Researcher: A phenylalanine on a helix, with a lysine-bearing loop nearby, marks the site on our target, a transglycosylase SLT domain-containing protein from a Verrucomicrobiales bacterium. The binder is a nanobody.

Target sequence: MIQKAKPRGSAIVTNFTSAARPRARLSCSTSSPTRRRNRTWPSANPAWPSAWPRNWPPGGNRAAPAPPATIIDVRRRRPKRRWLRWLLLLIVIDAAAFYWWWNNQVERRYNGIIRDAAAEFGVEHALIKAVIWQESRFDEKAVGQAGEIGLMQLMELAAFEWADEHGVHDFEYAHVFDPRTNILAGTYYLKTRLARYPRADDPLPYALADYNAGRAHVLRWAKEAARTNSALFLQNMDYPGTRRYIDQVTQRRDHYR

Starting nanobody: QVQLQESGGGLVQPGGSLRLSCAASGSISSDDIVGWYRQAPGKQREPVAISPDEDNTVYAEPVKGRFTISRDNAQNKVYLQMNSLKPEDTAVYYCWLVRMSTLTESWGQGTQVTVSS

Backbone model:
């Protein structure tokens, strides 16, 4: 009876987070601009052509009193910097849309393999995807503190159970870095854990606890009525990390349905 | 297959430090995974520190904060700095590399680290 190492707390999450986010988030500086402009615009003197004499002297004079050559800075046009703030806002929006789109592509990358594994082992597609999300955030190179590998964070024993059962020759543990191999082996492992609890009203909490914490703890929590009543099983569970794991996977599965 | 050679093991007192070195016979790509495993007598080989790429590291809980893995891809070397050593760190330490282009594992011959109590 092999229990996974202590529930994958921050170490797995930390590893997943740094590996699953290959692009820097855009922590753009969206702060509002700049300093206050205290001056006022106003003092422009627009009266360039003001009081033109009706009879301009022939002297080619210009002029009439040239208006002060002050800069009419207008005020004039208002500071072009207002549109710079709108441009910056658009950049932020575009960056956020790109980040969302990119993360969505990462999650969809393995959908074909997940469907194949779901069909082969009879495990719900959404559940497989939720476990991948929880374990690695879709980082196929994820490595856990206990040496768990890849998308479904496989331990060596689980990987070789699949390889032995399916006659995979020349199998090495590093082969589960391959996404297809990882998802097939992980889904087989998940299937076998689901099959252990046929009398439960809902085998999923038991199987996920078995996946996360190991069978000995599941048997300790699944005493008497909790053997068939998943609500009592969850109530008996004294590992908060495993309880969170079950909650997070279940919520994510519902999201992927 | 890349060949790996460890060095730097030895006997050290509790609280001491050692630096293990691993020389690879071929180039180490930035995408390749390198790491250190250890095996104490009568126990299964276990991971110690793993560098999945140039930017990330993962440590086993018992060594977190005391051990530091680093890699020098230009010189094809991997290092393990071990500080604050304890008697339970006594083991044979193995260098490990996964060539990601071929998904092949390579293991070193191992170097003995003994922390005498």
């Amino acid at each position: 009876m092999i229990q996974k190492a202590k529930p994958r707390g921050s170490a797995i999450v930390t590893n997943f987070t740094s590996a699953a986010r290959p692009r820097a988030r855009l922590s753009c500086s969206t702060s509002s601009p700049t300093r206050r402009r205290n001056r006022t615009w106003p003092s422009a003197n627009p009266a360039w052509p003001s009081a033109w004499p009706r009879n301009w002297p022939p002297g080619g004079n210009r002029a009439a009193p040239a208006p002060p050559a002050t800069i009419i800075d207008v005020r004039r046009r208002r500071p072009k910097r207002r549109w710079l703030r709108w441009l910056l806002l658009l950049i932020v929006i575009d960056a956020a849309a790109f980040y969302w789109w990119w993360n969505n592509q990462v999650e969809r990358r393995y959908n074909g393999i997940i469907r194949d594994a779901a069909a082969e082992f009879g495990v719900e597609h959404a559940l497989i995807k939720a476990v991948i999300w929880q374990e690695s955030r879709f980082d196929e190179k994820a490595v856990g503190q206990a040496g768990e590998i890849g998308l479904m964070q496989l331990m060596e024993l689980a990987a070789f159970e699949w390889a032995d059962e399916h006659g995979v020759h020349d199998f090495e543990y590093a082969h589960v870095f391959d996404p297809r191999t990882n998802i097939l082996a992980g889904t087989y492992y998940l299937k076998t854990r689901l099959a252990r609890y046929p009398r439960a009203d809902d085998p999923l909490p038991y199987a996920l606890a078995d996946y996360n914490a190991g069978r000995a703890h599941v048997l300790r929590w699944a005493k008497e009525a909790a053997r068939t009543n998943s609500a009592l099983f969850l109530q008996n569970m004294d590992y908060p990390g495993t309880r969170r794991y079950i909650d997070q996977v279940t919520q994510r599965r519902d999201h992927y349905r | 297959q890349v060949q790996l050679q460890e060095s730097g093991g030895g006997l050290v007192q509790p609280g001491g430090s050692l630096r293990l070195s691993c020389a690879a016979s071929g180039s180490i790509s930035s995408d390749d995974i390198v790491g250190w495993y250890r095996q104490a007598p009568g126990k299964q080989r276990e991971p110690v520190a793993i560098s999945p790429d140039e930017d990330n590291t993962v440590y086993a809980e018992p060594v977190k904060g005391r051990f530091t893995i680093s890699r020098d891809n230009a010189q094809n070397k991997v290092y393990l700095q071990m500080n604050s050593l304890k008697p339970e760190d006594t083991a044979v330490y193995y260098c490990w590399l996964v060539r990601m282009s071929t998904l092949t594992e390579s293991w070193g011959q191992g170097t003995q680290v003994t922390v005498s109590s």

Modeller: That is the target's F177, and the lysine is its K141. Numbering runs sequentially along each chain, without an antibody scheme. All structures and binding outcomes here are computed, and none has been measured.

Researcher: Tell me plainly whether the D53E swap, in the nanobody's CDR2, helps or harms predicted binding.

Modeller: Neither, really. D53 only grazes the target's K141, while the longer glutamate reaches it to form a salt bridge. That lysine already pairs with the binder's D31, which may be why another acid adds little. The starting design remains the incumbent, our best so far.

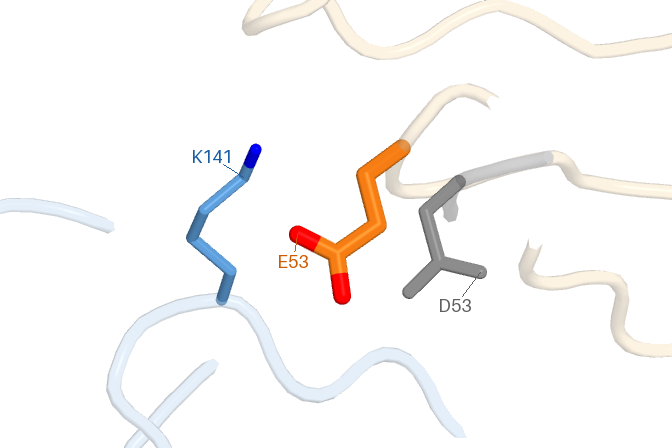
D53E beside the target's K141, with the old side chain gray, the new one orange and the target blue. Each close-up shows one of several predicted models, with close polar atoms joined by dashes; the description keeps to bonds found in a majority of the models.

Researcher: Does modelled binding rise after I33V, in CDR1?

Modeller: Yes, it is predicted to rise. Isoleucine rests against the target's K141 and F177, whereas valine keeps only F177. Elsewhere, the binder's E105 gains a backbone hydrogen bond to target E172, and the binder's Y59 loses one to target Q145. The smaller side chain may let the loops settle more favorably. This mutant becomes the incumbent.

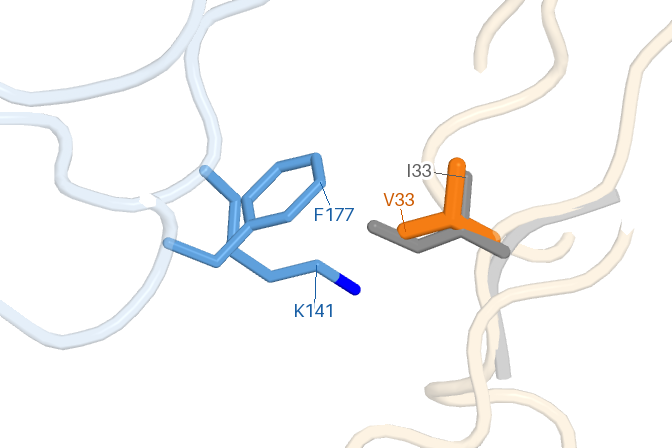
I33V with the target's K141 and F177.

Researcher: Is predicted binding enhanced by Y59K, in CDR2?

Modeller: No, the prediction is essentially unaltered. Tyrosine and lysine both merely brush the target's Q145, so there seems little to lose or gain. The incumbent keeps Y59.

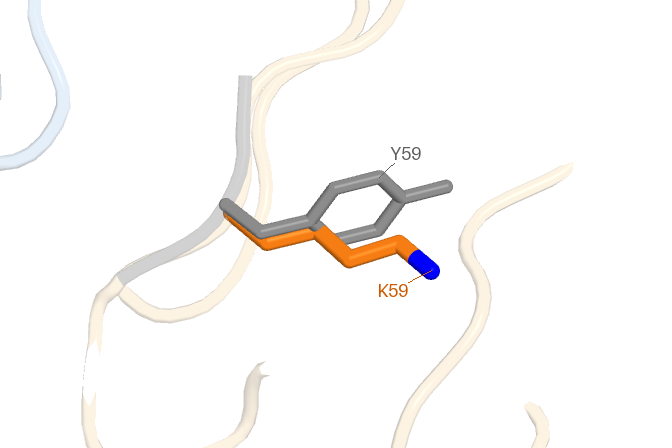
Y59K, with no target residue close enough to draw.

Researcher: Does the V98M mutant, changed in CDR3, bind more tightly than the incumbent?

Modeller: No, predicted binding is far weaker. V98 sits against A174 and F177 on the target's helix, and with methionine the nanobody has no reliable placement. Methionine is hydrophobic too, so its greater length may be the trouble, though there are no trustworthy new contacts to inspect. V98 stays.

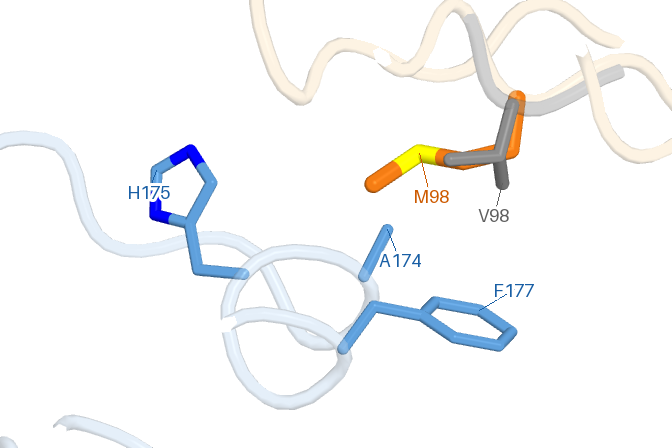
V98M with the target's A174, H175 and F177.

Researcher: With E105L in CDR3, does the nanobody still hold on as well as before?

Modeller: Yes, about as well, by prediction. E105 lies against the target's E172 and A174 and hydrogen bonds with both, but puts its negative charge near that of E172. Leucine hardly reaches either; the nanobody shifts, and its L103 meets target H175. Relief from repulsion and the new contact may offset the lost bonds. The swap is not kept.

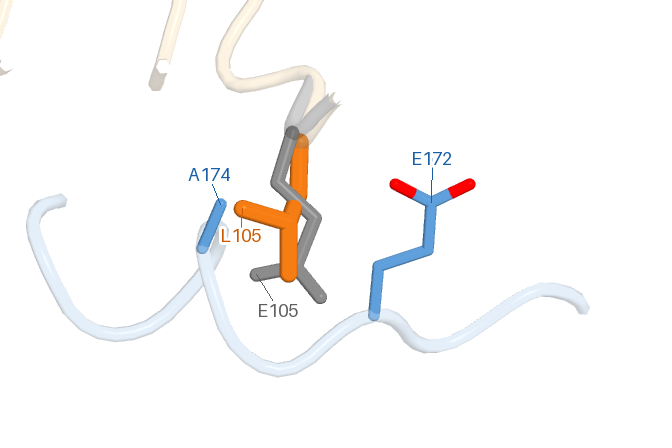
E105L with the target's E172 and A174, the old binder laid onto the new pose.

Researcher: Is the N56R mutant, in CDR2, predicted to bind more strongly?

Modeller: Yes, computed binding is stronger. Asparagine just skims the target's S18, whereas arginine forms a salt bridge with target D139. A long, positive side chain suits that acidic loop residue, and the gain apparently outweighs the loss of the binder's E105 hydrogen bond to the backbone of target A174. The incumbent now carries I33V/N56R.

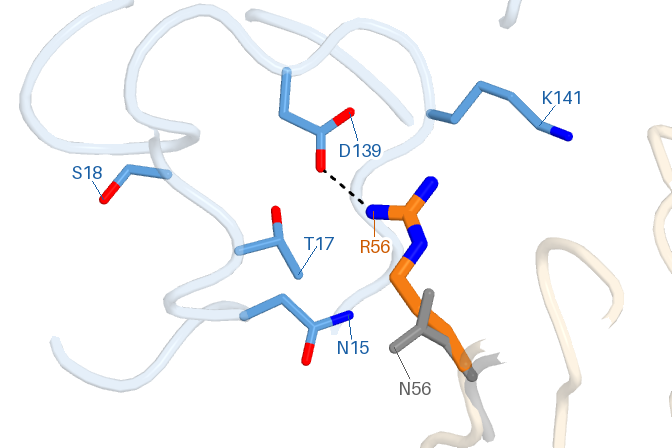
N56R with the target's N15, T17, S18, D139 and K141.

Researcher: Does E105Y, in CDR3, help or harm?

Modeller: It harms predicted binding greatly. Tyrosine still lies against the target's E172 and A174, removing the charge repulsion but losing the backbone hydrogen bond to E172. Leucine gives up that bond without penalty in the earlier incumbent, so the contacts alone don't explain this drop. The bulky ring may be hard to accommodate. E105 stays.

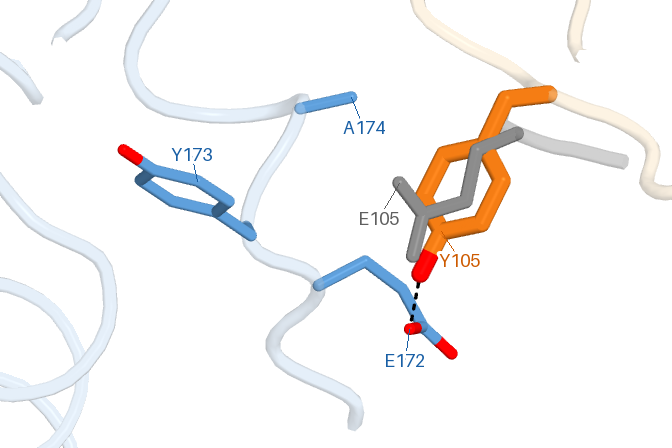
E105Y with the target's E172, Y173 and A174.

Researcher: Does binding rise after the CDR3 swap M100V?

Modeller: No, it is predicted to fall. Methionine spans the target's K141 and F177, while valine loses F177 and scarcely meets K141. The binder's E105 also loses its backbone hydrogen bond to target E172. Valine looks too short to connect the target's loop and helix, and the incumbent keeps M100.

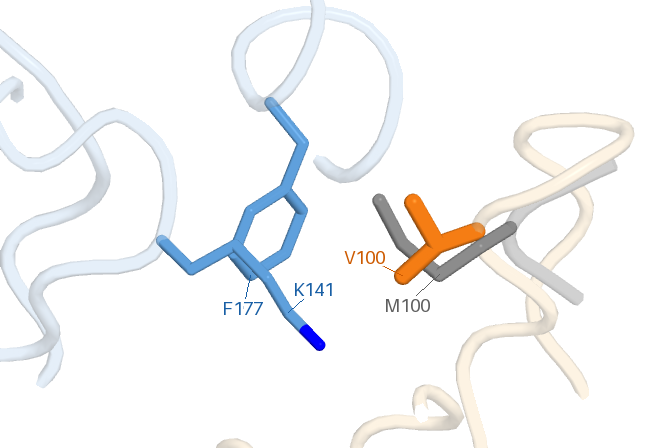
M100V with the target's K141 and F177.

Researcher: Is binding enhanced in the V58L mutant, in CDR2?

Modeller: No, modelled binding is diminished. Valine fits along the target's V143, G144 and Q145. Leucine contacts target F16 instead, and the nanobody moves. Its W96 picks up target F177 and its L103 target H175, but its P52 comes off target V143, and its E105 loses both the backbone hydrogen bond and the repulsion with target E172. The extra carbon probably spoils a close fit against the loop. V58 stays.

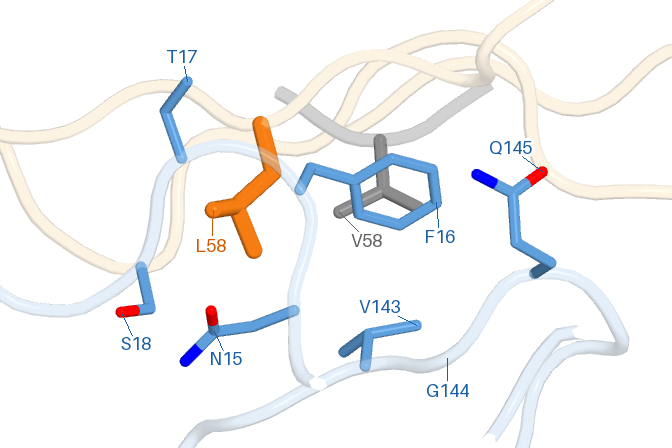
V58L with the target's N15 to S18 and V143 to Q145.

Researcher: Does the CDR3 mutant V98R bind more tightly than the incumbent?

Modeller: No, binding is expected to be much weaker. Valine's contact with the target's A174 and F177 gives way to a complex too uncertain to interpret. Burying a charge on that nonpolar patch would be costly, but uncharged methionine fails too, so size is the likelier shared cause. The incumbent stands.

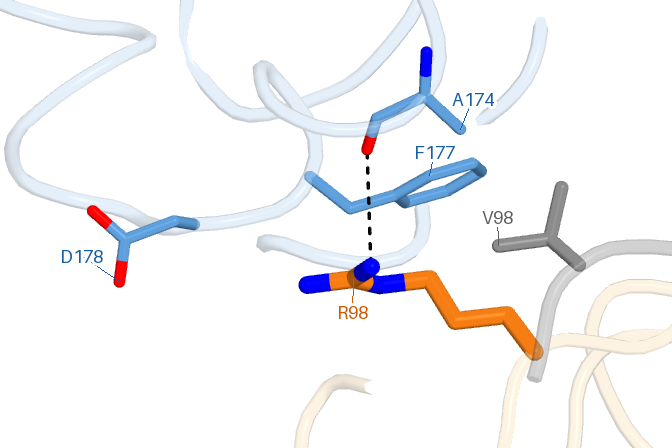
V98R with the target's A174, F177 and D178.

Researcher: Does the V98Y mutant hold onto the target as well as the incumbent does?

Modeller: No, it is predicted to hold on far less well. Again no dependable arrangement replaces valine's fit against the target's A174 and F177. An aromatic ring could in principle stack with phenylalanine, but flexible, charged and aromatic replacements all fare badly, and all are larger than valine. That suggests a tight space. V98 is retained.

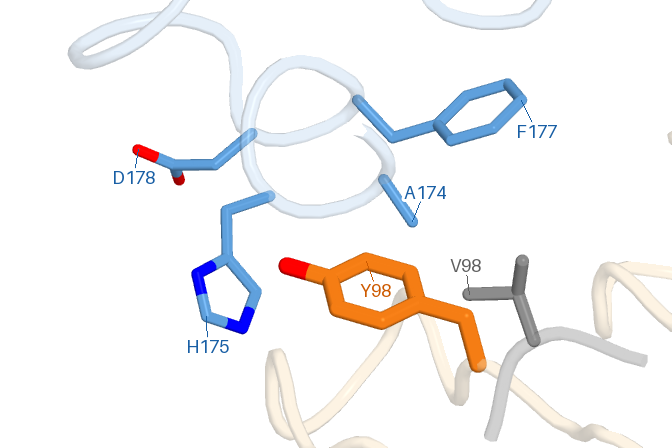
V98Y with the target's A174, H175, F177 and D178.

Researcher: Is the P52I mutant, in CDR2, predicted to bind more strongly?

Modeller: No, the prediction is comparable. Isoleucine preserves proline's backbone hydrogen bond to the target's K141 and its contact with target V143, and also leans on K141. However, the binder's R56 now lies near that lysine, and repulsion between the positive charges may cancel the added packing. The incumbent keeps P52.

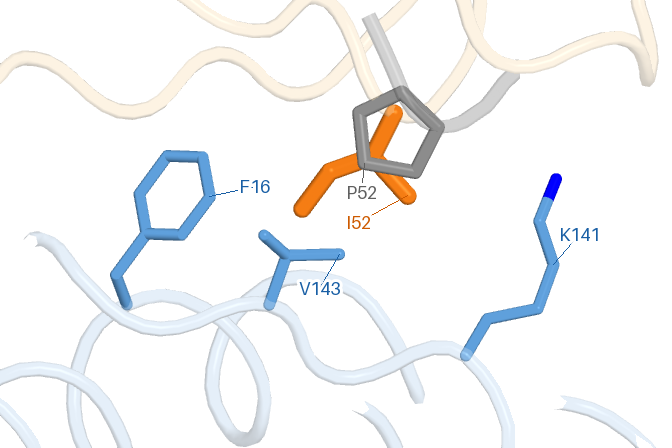
P52I with the target's F16, K141 and V143.

Researcher: Tell me whether L103V, in CDR3, helps or harms.

Modeller: Neither, as far as predicted binding goes. Leucine rests on the target's D178, while valine rests on target H175, and the binder's W96 gains contact with target F177. It looks like an even trade, and the swap is not carried forward.

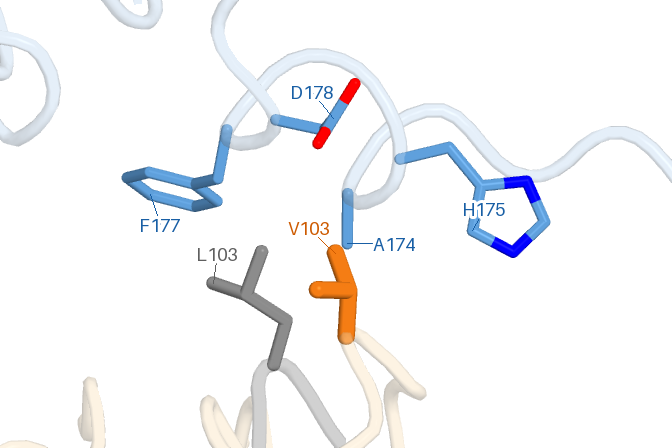
L103V with the target's A174, H175, F177 and D178.

Researcher: Does binding rise after R56Y, in CDR2?

Modeller: No, computed binding falls. The salt bridge to the target's D139 disappears, tyrosine finds no lasting partner, and the nanobody shifts. Both neutral residues seen here, asparagine and tyrosine, trail arginine, which suggests that the charge pair matters and bulk cannot replace it. R56 stays.

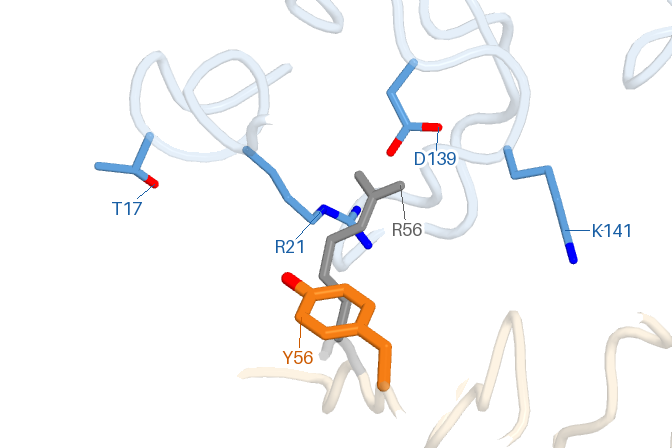
R56Y with the target's T17, R21, D139 and K141.

Researcher: Which design comes out best overall?

Modeller: The I33V/N56R mutant. Its predicted binding is far better than the starting nanobody's, and its interface is modelled with confidence.

Final nanobody: QVQLQESGGGLVQPGGSLRLSCAASGSISSDDVVGWYRQAPGKQREPVAISPDEDRTVYAEPVKGRFTISRDNAQNKVYLQMNSLKPEDTAVYYCWLVRMSTLTESWGQGTQVTVSS

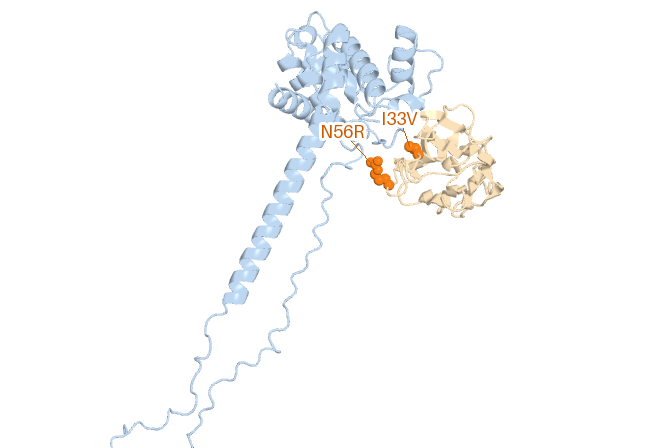
The whole final complex, with the target pale blue, the binder pale orange and the I33V/N56R side chains as orange spheres.

Researcher: What does this target want from a binder?

Modeller: The predictions favor closely sized hydrophobic side chains around the target's F177. On the binder, that means valine over isoleucine at 33, a compact valine at 98, and the reach of methionine at 100. Along the target's loop from V143 to Q145, they favor a small valine at binder position 58.

They also favor arginine at binder position 56, pairing with target D139. The best design retains a salt bridge from binder D31 to target K141, and the binder's P47, I50 and E61 contact the same loop, though no swap tests those positions.

Binder positions 52, 53, 59 and 103 tolerate the swaps tried, without gain, and 105 accepts leucine. What the predictions disfavor most is a larger side chain at 98 or tyrosine at 105, followed by lengthening 58, shortening 100 or giving up the positive charge at 56.